# Substitutions in a minibinder against shikimate kinase

The target is shikimate kinase from Bacillota.

Target sequence: METETKNIVLIGMPGSGKTTLGNLLASRLNRKCIDLDDYIELENGCSIPDIFKNGEECFRKLESKAVEKVSAEKNIIIATGGGVIKKKCNIENLKKNGIVVFIDRPLENIISDVDISGRPLLKKGINEIEKIYNERYDIYKSYCDFSVYNILNLEAIVEDIVKSFIEYI

Starting binder sequence: MDLFYSLSSPAARRRRRRRRLAGMLDYLAFYAEENGISDEDLSPAFDFLSDIAENDPPLFDFLVEDFPGDMEELAELIFGLAR

The two are predicted to dock like this:
């Protein structure tokens, strides 16, 4: 069956843990993991913040080119940046050889991890987080092949992804 | 081989953290200038990021691990947290 060669593509909000889960999932499945943002930096010889100084459009063009190349691989884990969904063509390319998994980390859990530092209540920044979360949640959900909740320990989440991947096919 | 880069090495993760800190500080300064954010608000954001990068690497890694695709949203979050 061709499904065992399908890539596993992780999408989700900033702070959802995509790169960490991608590396754990790669180890669990004996696959290699590519972090798309690291790939972009390597290919361009400069940091993504430097690219953003030339505007978001410049970054999105480079991101789409990286997606085209990386999505052509087989049997790998692809951890994406939070904004990869801003261009539908990226999702279309990622689905050609891959299954797209939405890492759904509830807003409460994202915010509580920031509170570990002992900072004051997050009311000052919480509106911005809520707006981004609400704008993007339905898009991630509509674009993914399946989703998993990032509310458990990392090993349980990895097992949930593996189980759901096998059942999805 | 470069296509399958991994961040499992402790040395690689430390190098990534230093690079991301430097880039993020530089971007915050750029963002502040573009959005009329005063030095009064910028200094605490620099101090916050520098402090967690040195004194709480797990928190720093969590905040910037998935970020560069949403630099504007991350910048706004950091300014809010630093106040």
């Amino acid at each position: 069956m061709e499904t065992e060669t399908k890539n596993i593509v992780l999408i989700g909000m900033p702070g959802s843990g995509k790169t960490t889960l991608g590396n754990l999932l790669a180890s669990r499945l004996n696959r290699k993991c590519i972090d798309l943002d690291d790939y972009i930096e390597l290919e361009n010889g400069c940091s993504i913040p430097d690219i953003f100084k030339n505007g978001e459009e410049c970054f999105r063009k480079l991101e789409s080119k990286a997606v085209e190349k990386v999505s052509a691989e087989k049997n790998i884990i692809i951890a994406t940046g939070g904004g990869v969904i801003k261009k539908k063509c990226n999702i279309e390319n990622l689905k050609k050889n891959g299954i797209v998994v939405f890492i759904d980390r509830p807003l409460e859990n994202i915010i509580s991890d920031v509170d570990i530092s002992g900072r004051p209540l997050l009311k000052k920044g919480i509106n911005e987080i809520e707006k981004i979360y609400n704008e993007r949640y339905d898009i991630y959900k509509s674009y993914c092949d399946f989703s998993v909740y990032n509310i458990l320990n990392l090993e349980a989440i990895v097992e949930d992804i593996v189980k759901s991947f096998i059942e999805y096919i | 081989m470069d296509l399958f880069y991994s961040l499992s090495s402790p040395a690689a993760r430390r190098r990534r953290r230093r690079r991301r800190l430097a880039g993020m500080l530089d971007y915050l300064a750029f963002y502040a200038e573009e959005n009329g954010i005063s030095d009064e608000d910028l200094s605490p954001a620099f101090d916050f990021l520098s402090d967690i990068a040195e004194n709480d690497p797990p928190l720093f890694d969590f905040l910037v691990e998935d970020f560069p695709g949403d630099m504007e949203e991350l910048a706004e979050l950091i300014f809010g947290l630093a106040r």

All structures and binding outcomes described here come from computation, and none has been measured.

## Trial 1: E76R+L81M

With E76R+L81M in the binder's fourth helix, predicted affinity rises over the starting design. E76 has no steady partner, whereas R76 forms a salt bridge with target E128, despite lying near target K131. M81 keeps the leucine's contact with target L122 and also reaches G125. Either the charge pairing or the longer hydrophobic side chain could help, and the pose shifts too. This design becomes the baseline.

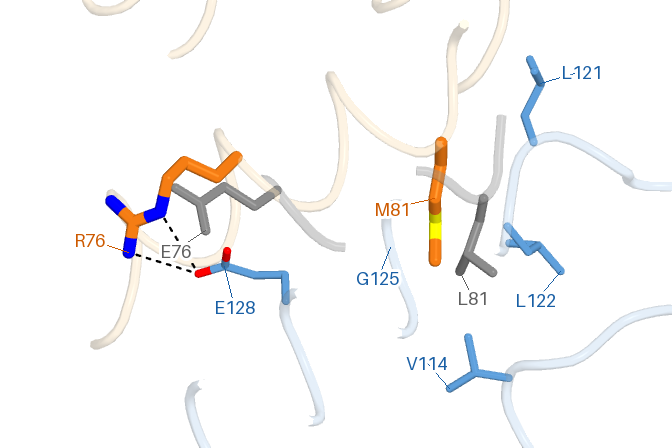
E76R+L81M near target L122, G125 and E128, with old side chains gray, new ones orange and target residues blue. These views use one predicted model apiece and draw its polar contacts as dashes; only those that persist from model to model count as bonds in the text.

## Trial 2: F48L+D56S+F62L

F48L+D56S+F62L underperforms the baseline in silico. Binder position 48 loses its faint touch on target R119, and serine cannot replace the salt bridge D56 makes with that arginine. In a shifted pose, L62 still meets target I129 but trades G15 and V114 for P14 and I110. The lost charge pair and smaller hydrophobic side chains are all plausible costs.

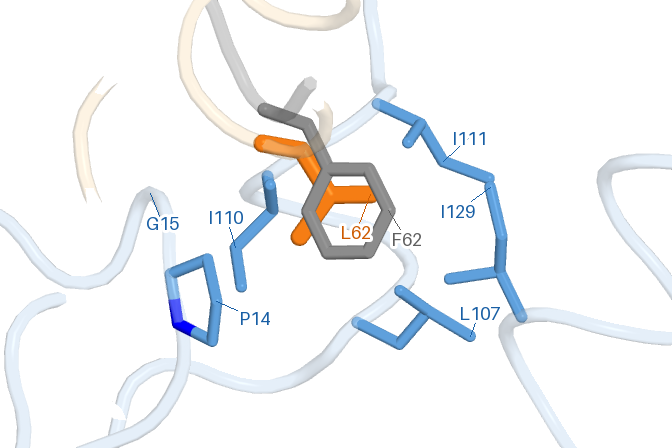
F62L among target P14, G15, I110, I111 and I129.

## Trial 3: E72M

E72M comes out behind in the prediction. Binder E72, in helix 4, sits close to target E56, and methionine removes that apparent repulsion without finding a partner. Elsewhere, binder D66 gains a salt bridge with target K18 while binder F62 leaves target G15. The local contacts do not explain the decline.

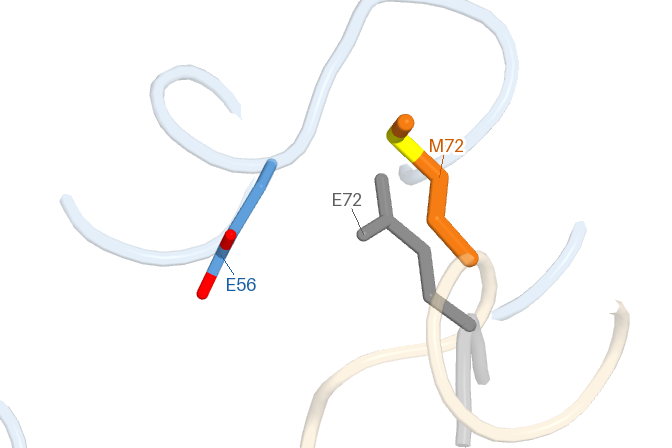
E72M beside target E56.

## Trial 4: L7F+D66M

Predicted affinity falls with L7F+D66M. In the binder's N-terminal loop, F7 keeps the leucine's contact with target D38 but not I34. At the end of helix 3, M66 still lies against target P14 but cannot accept the aspartate's hydrogen bond from the G15 backbone. Binder D70 and E73 also lose salt bridges to target R60 and R136, respectively.

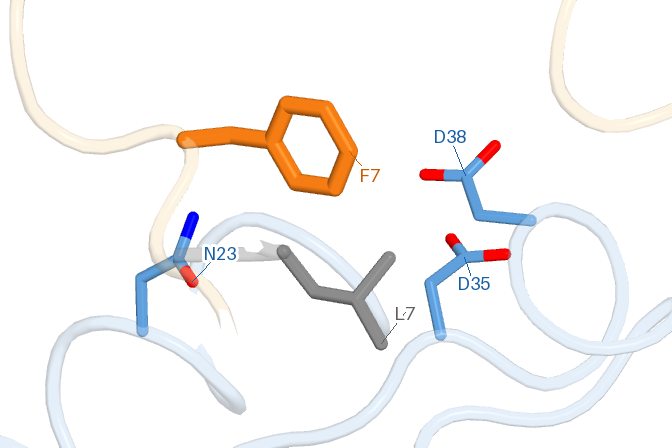
L7F near target N23, D35 and D38.

## Trial 5: L7F+G69A

The pair L7F+G69A also underperforms in silico. The pose moves, and binder F7 only grazes target N23, having left I34 and D38. In the loop before helix 4, A69 preserves the backbone hydrogen bond to target R60 and adds packing against target F59, evidently too little to compensate.

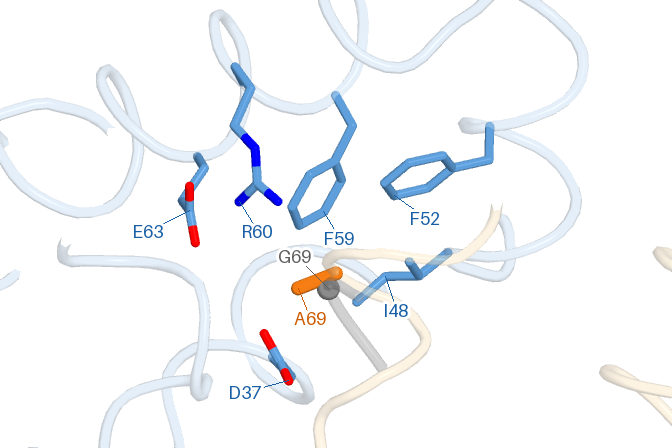
G69A near target I48, F52, F59 and R60.

## Trial 6: G69A

On its own, G69A comes out behind the baseline in the prediction. The hydrogen bond to target R60 survives, but binder D66 loses its bond to target G15, and binder E73 slips off target I132. Glycine allows backbone conformations that alanine disfavors, so the added methyl may disturb the loop and its neighbors.

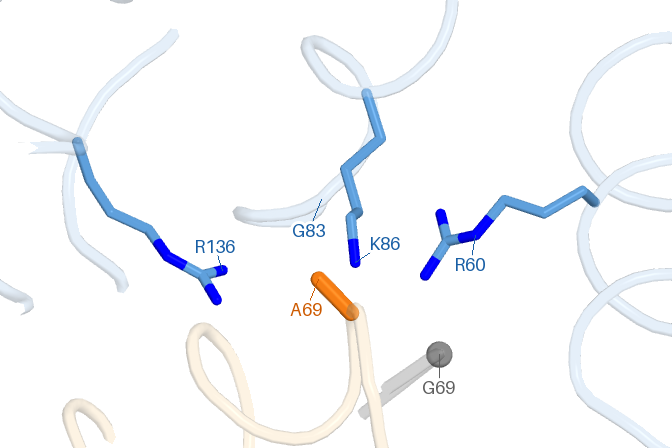
G69A near target R60, G83, K86 and R136.

## Trial 7: E73S+G80K

E73S+G80K, both in helix 4, lowers predicted affinity. Binder E73 pairs with target K86 and R136 and rests against I132; the short, neutral serine does none of this. K80 merely brushes target K124 and E128 in the shifted pose. Losing the glutamate is a likely cost, though this trial cannot separate the substitutions.

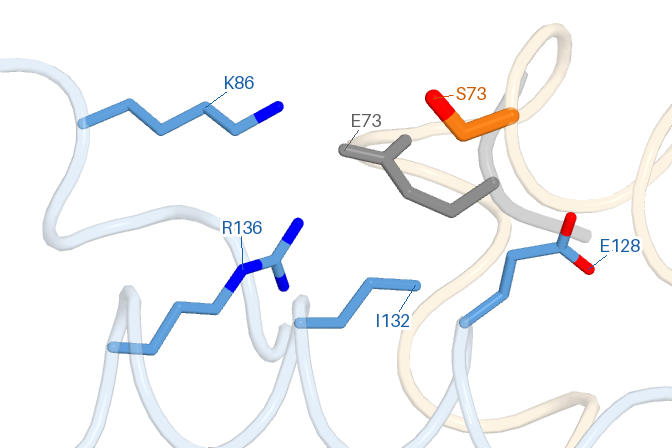
E73S near target K86, E128, I132 and R136.

## Trial 8: D66M

D66M alone underperforms in silico. Binder D66 lies against target P14 and accepts a hydrogen bond from the G15 backbone, while methionine only skims P14, I129 and I132. The pose shifts and the binder's following loop rearranges its contacts. Backbone amides in this glycine-rich target loop probably suit a carboxylate better than a hydrophobic chain.

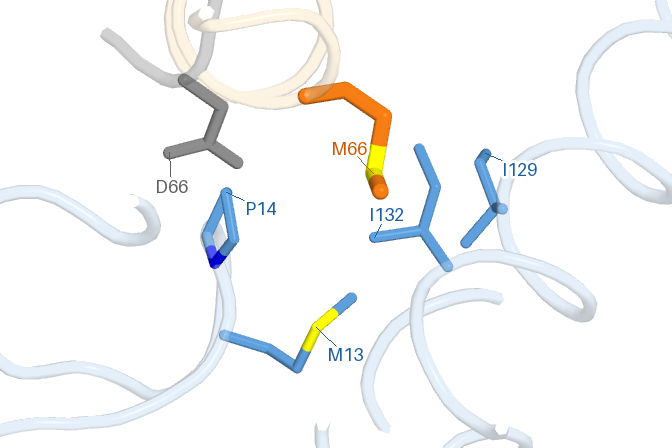
D66M near target M13, P14, I129 and I132.

## Trial 9: F4V

Predicted affinity drops with F4V. The ring of binder F4, in the N-terminal loop, spans target K32, C33, I34 and I76, whereas valine reaches only K32 and C33. In this pose, the smaller side chain probably buries too little hydrophobic surface.

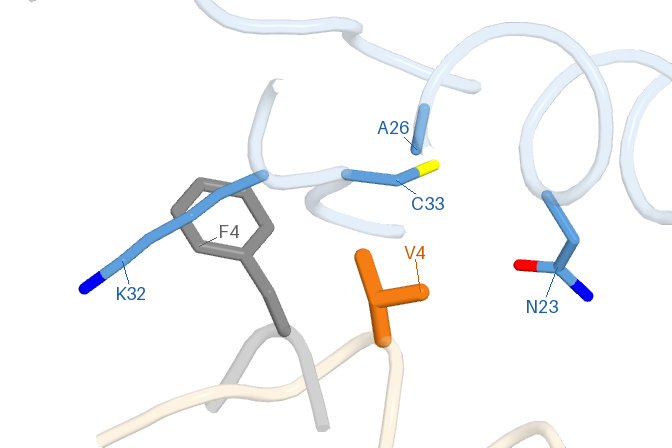
F4V near target N23, A26, K32 and C33.

## Trial 10: F4L+L7F

The prediction puts F4L+L7F behind the baseline. Binder L4 makes only glancing contact with target C33, I34 and Y39, and F7 has no steady partner. The pose shifts, and binder D70 loses its salt bridge to target R60. Moving the aromatic ring along the loop does not reproduce the original packing.

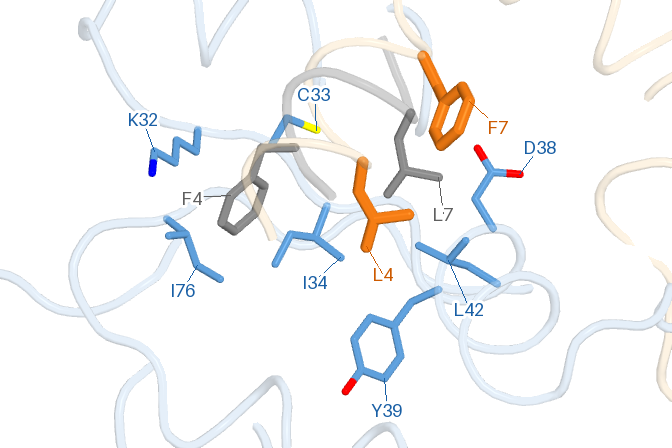
F4L+L7F near target K32, C33, I34, D38, Y39 and I76.

## Trial 11: G80K

G80K by itself underperforms in silico. Where glycine hardly meets target K124, lysine forms a salt bridge with target E128. However, binder D70 loses target R60, and binder E73 loses target I132 and R136. The new pair at one end of helix 4 seems to cost more useful contacts at the other.

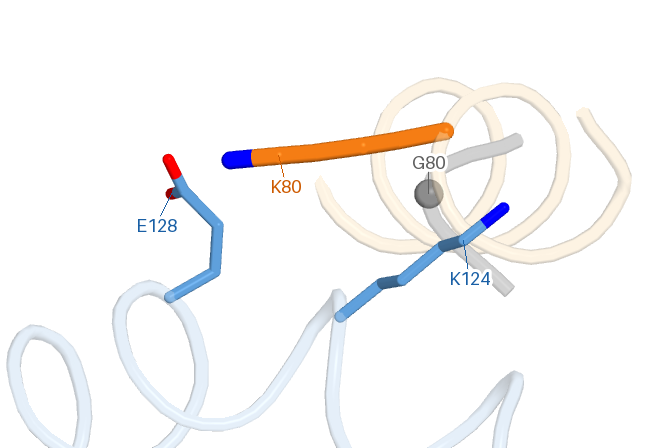
G80K beside target K124 and E128.

## Trial 12: L7A+R20Q+F30W

L7A+R20Q+F30W outperforms the baseline in silico. Binder A7 gives up target I34 and D38, Q20 in helix 1 gives up salt bridges to target D38 and E41, and W30 touches target K53 more lightly than phenylalanine does. The pose shifts, however, bringing binder P58 onto target V114, binder F62 onto target I111 and binder D66 against target G15.

Releasing the acidic patch may let helix 3 seat better, although no single substitution can be credited. This design becomes the baseline.

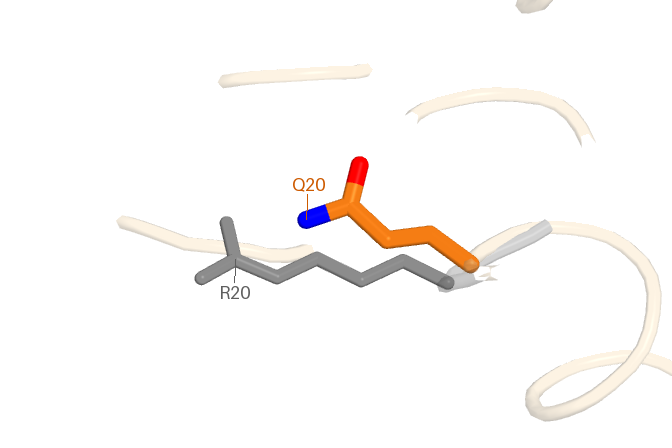
R20Q, with no target residue close enough to be drawn.

## Trial 13: F4Y

F4Y leaves predicted affinity about level. In the current pose binder F4 has no steady target contact, and tyrosine finds none either, so its hydroxyl has little apparent use. Binder F48 loses contact with target L121. The baseline keeps phenylalanine.

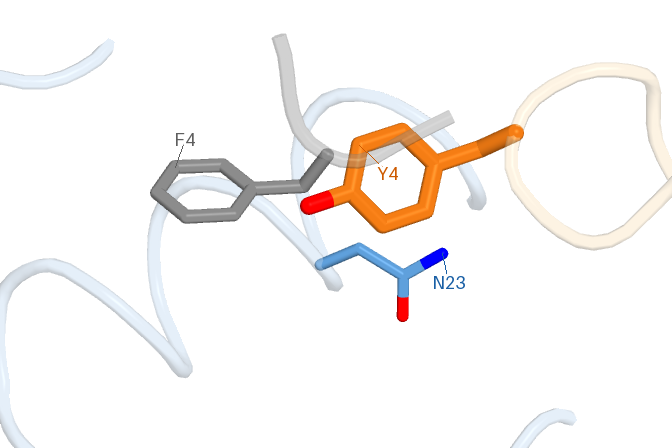
F4Y near target N23.

## Trial 14: E72R

With E72R, predicted affinity falls sharply. Reversing the charge might be expected to attract target E56, but binder R72 scarcely reaches it. The pose shifts: the binder's N-terminus picks up target K32, Y39 and L42, while binder F48, P58 and F62 lose target L121, V114 and I111, respectively. Those hydrophobic losses may account for the drop, but why glutamate is preferred over both replacements remains unclear.

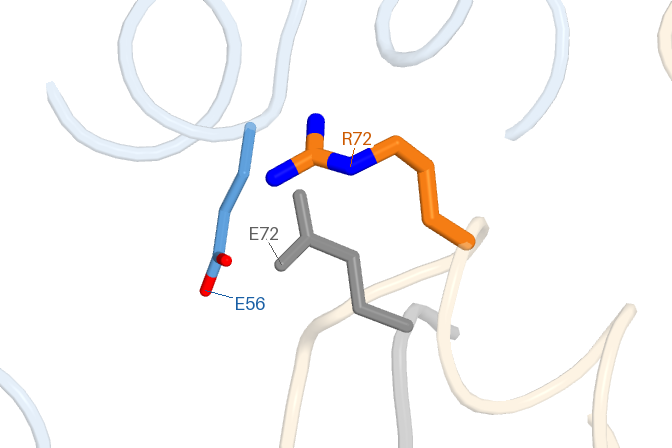
E72R beside target E56.

## Trial 15: D66M

On this baseline, D66M comes out far behind in the prediction. Binder D66 rests against target G15 and I110, whereas methionine contacts P14 instead. As the pose shifts, binder P58 leaves target V114 and binder P68 leaves target I129 and I132. Methionine again seems a poor fit beside this loop, with effects beyond its own contacts.

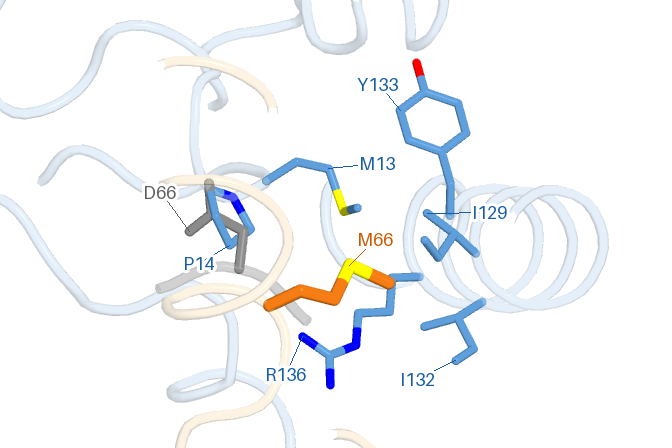
D66M near target P14, I129, I132, Y133 and R136.

## Trial 16: M71A+E73T

M71A+E73T underperforms by a wide margin in silico. Binder A71 still touches target F52, but T73 loses the glutamate's packing on target I132 and its salt bridge to R136. Relief from the nearby like charge of target E135 does not compensate. The pose also shifts, pulling binder P58 and F62 off target V114 and I111. Shortening both side chains may loosen the start of helix 4.

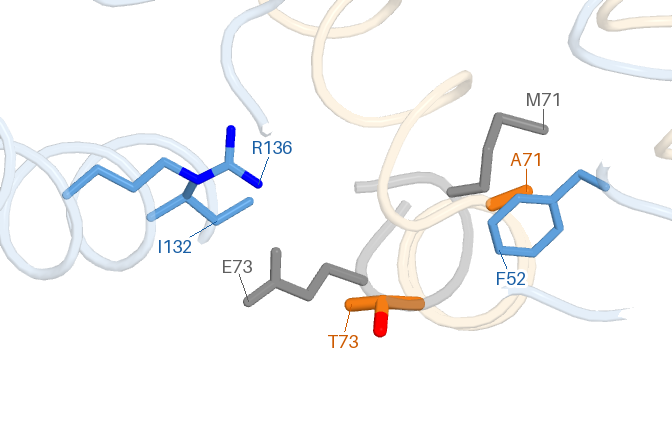
M71A+E73T near target F52, I132 and R136.

## Trial 17: L3R

L3R comes out ahead in the prediction. Binder L3 has no steady partner, while arginine forms a salt bridge with target D113 and a hydrogen bond to the I110 backbone. Its neighbors engage too: binder D2 contacts target G17 and hydrogen-bonds to T20, and binder F4 settles on target I110.

The long, charged side chain appears to anchor a loose terminus, outweighing lost contacts between binder F48 and target L121 and between binder D66 and target I110. L3R joins the baseline.

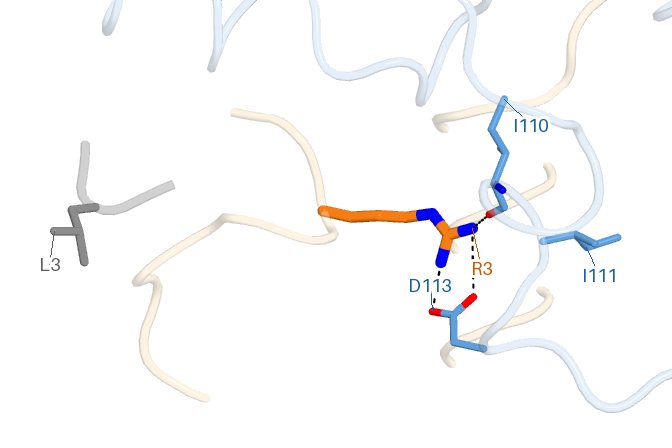
L3R near target I110, I111 and D113.

## Trial 18: Q20R+F46Q+G80K

Predicted affinity falls steeply with Q20R+F46Q+G80K. Binder R20 regains salt bridges to target D38 and E41, and K80 pairs with target E128; position 46, in helix 2, has no steady contact either way. The pose shifts, binder R16 pairs with target D35 and D38, and binder D2 loses target G17 and T20. The acidic patch may draw the binder out of its better placement, though the substitutions are not separated here.

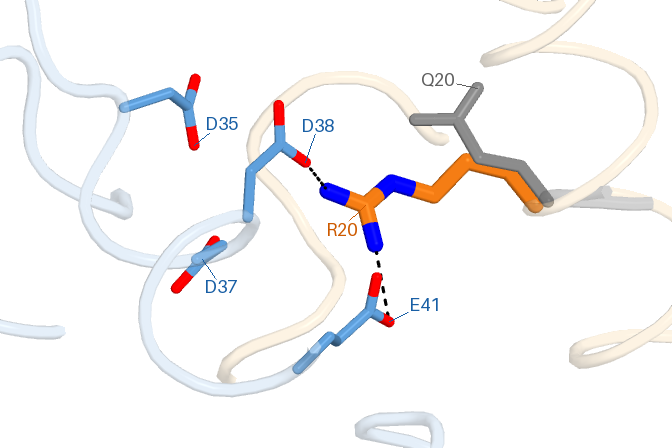
Q20R near target D35, D37, D38 and E41.

## The final design

The best design comes from trial 17 and carries L3R+L7A+R20Q+F30W+E76R+L81M. It far outperforms the starting design in silico, and its interface is predicted with confidence.

Final binder sequence: MDRFYSASSPAARRRRRRRQLAGMLDYLAWYAEENGISDEDLSPAFDFLSDIAENDPPLFDFLVEDFPGDMEELARLIFGMAR

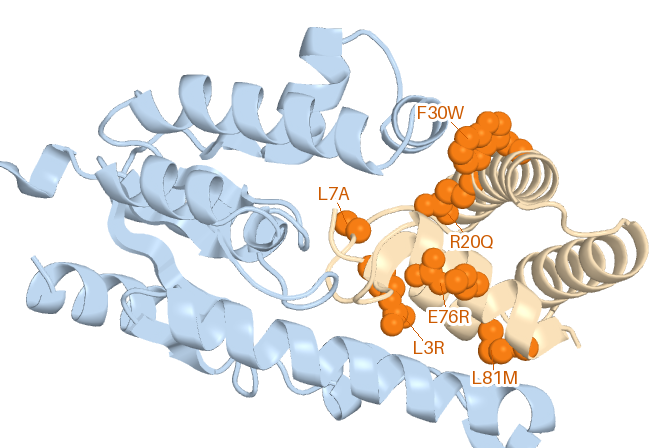
The final complex, with the target pale blue, the binder pale orange and side chains that differ from the start as orange spheres.

## What this target wants from a binder

The predictions favor hydrophobic coverage of target I110, I111, V114, L122, I129 and I132. Binder P58, L59 and the aromatic F62 supply it from helix 3, continued by F67, P68, L77 and M81. On a separate patch, binder Y27 and M71 meet target F52, while binder D26 and W30 meet target K53.

Around this core, the favored polar contacts are specific: arginine at binder position 3 for target D113 and the I110 backbone, and aspartate at 66 for the target G15 backbone. Binder D2 bonds to target T20, with aromatic F4 and Y5 packing nearby. Acidic binder D51 and D56 pair with target R119, and binder D70 with target K86. The predictions also favor keeping the binder's flexible G69 and its glutamates at 72 and 73.

They disfavor methionine at binder position 66, short neutral residues at 73 in the combinations tried, and lysine at 80. Extra salt bridges to target E128 or the D35, D38 and E41 patch are no guarantee of higher predicted affinity, and are best avoided when they displace contacts elsewhere.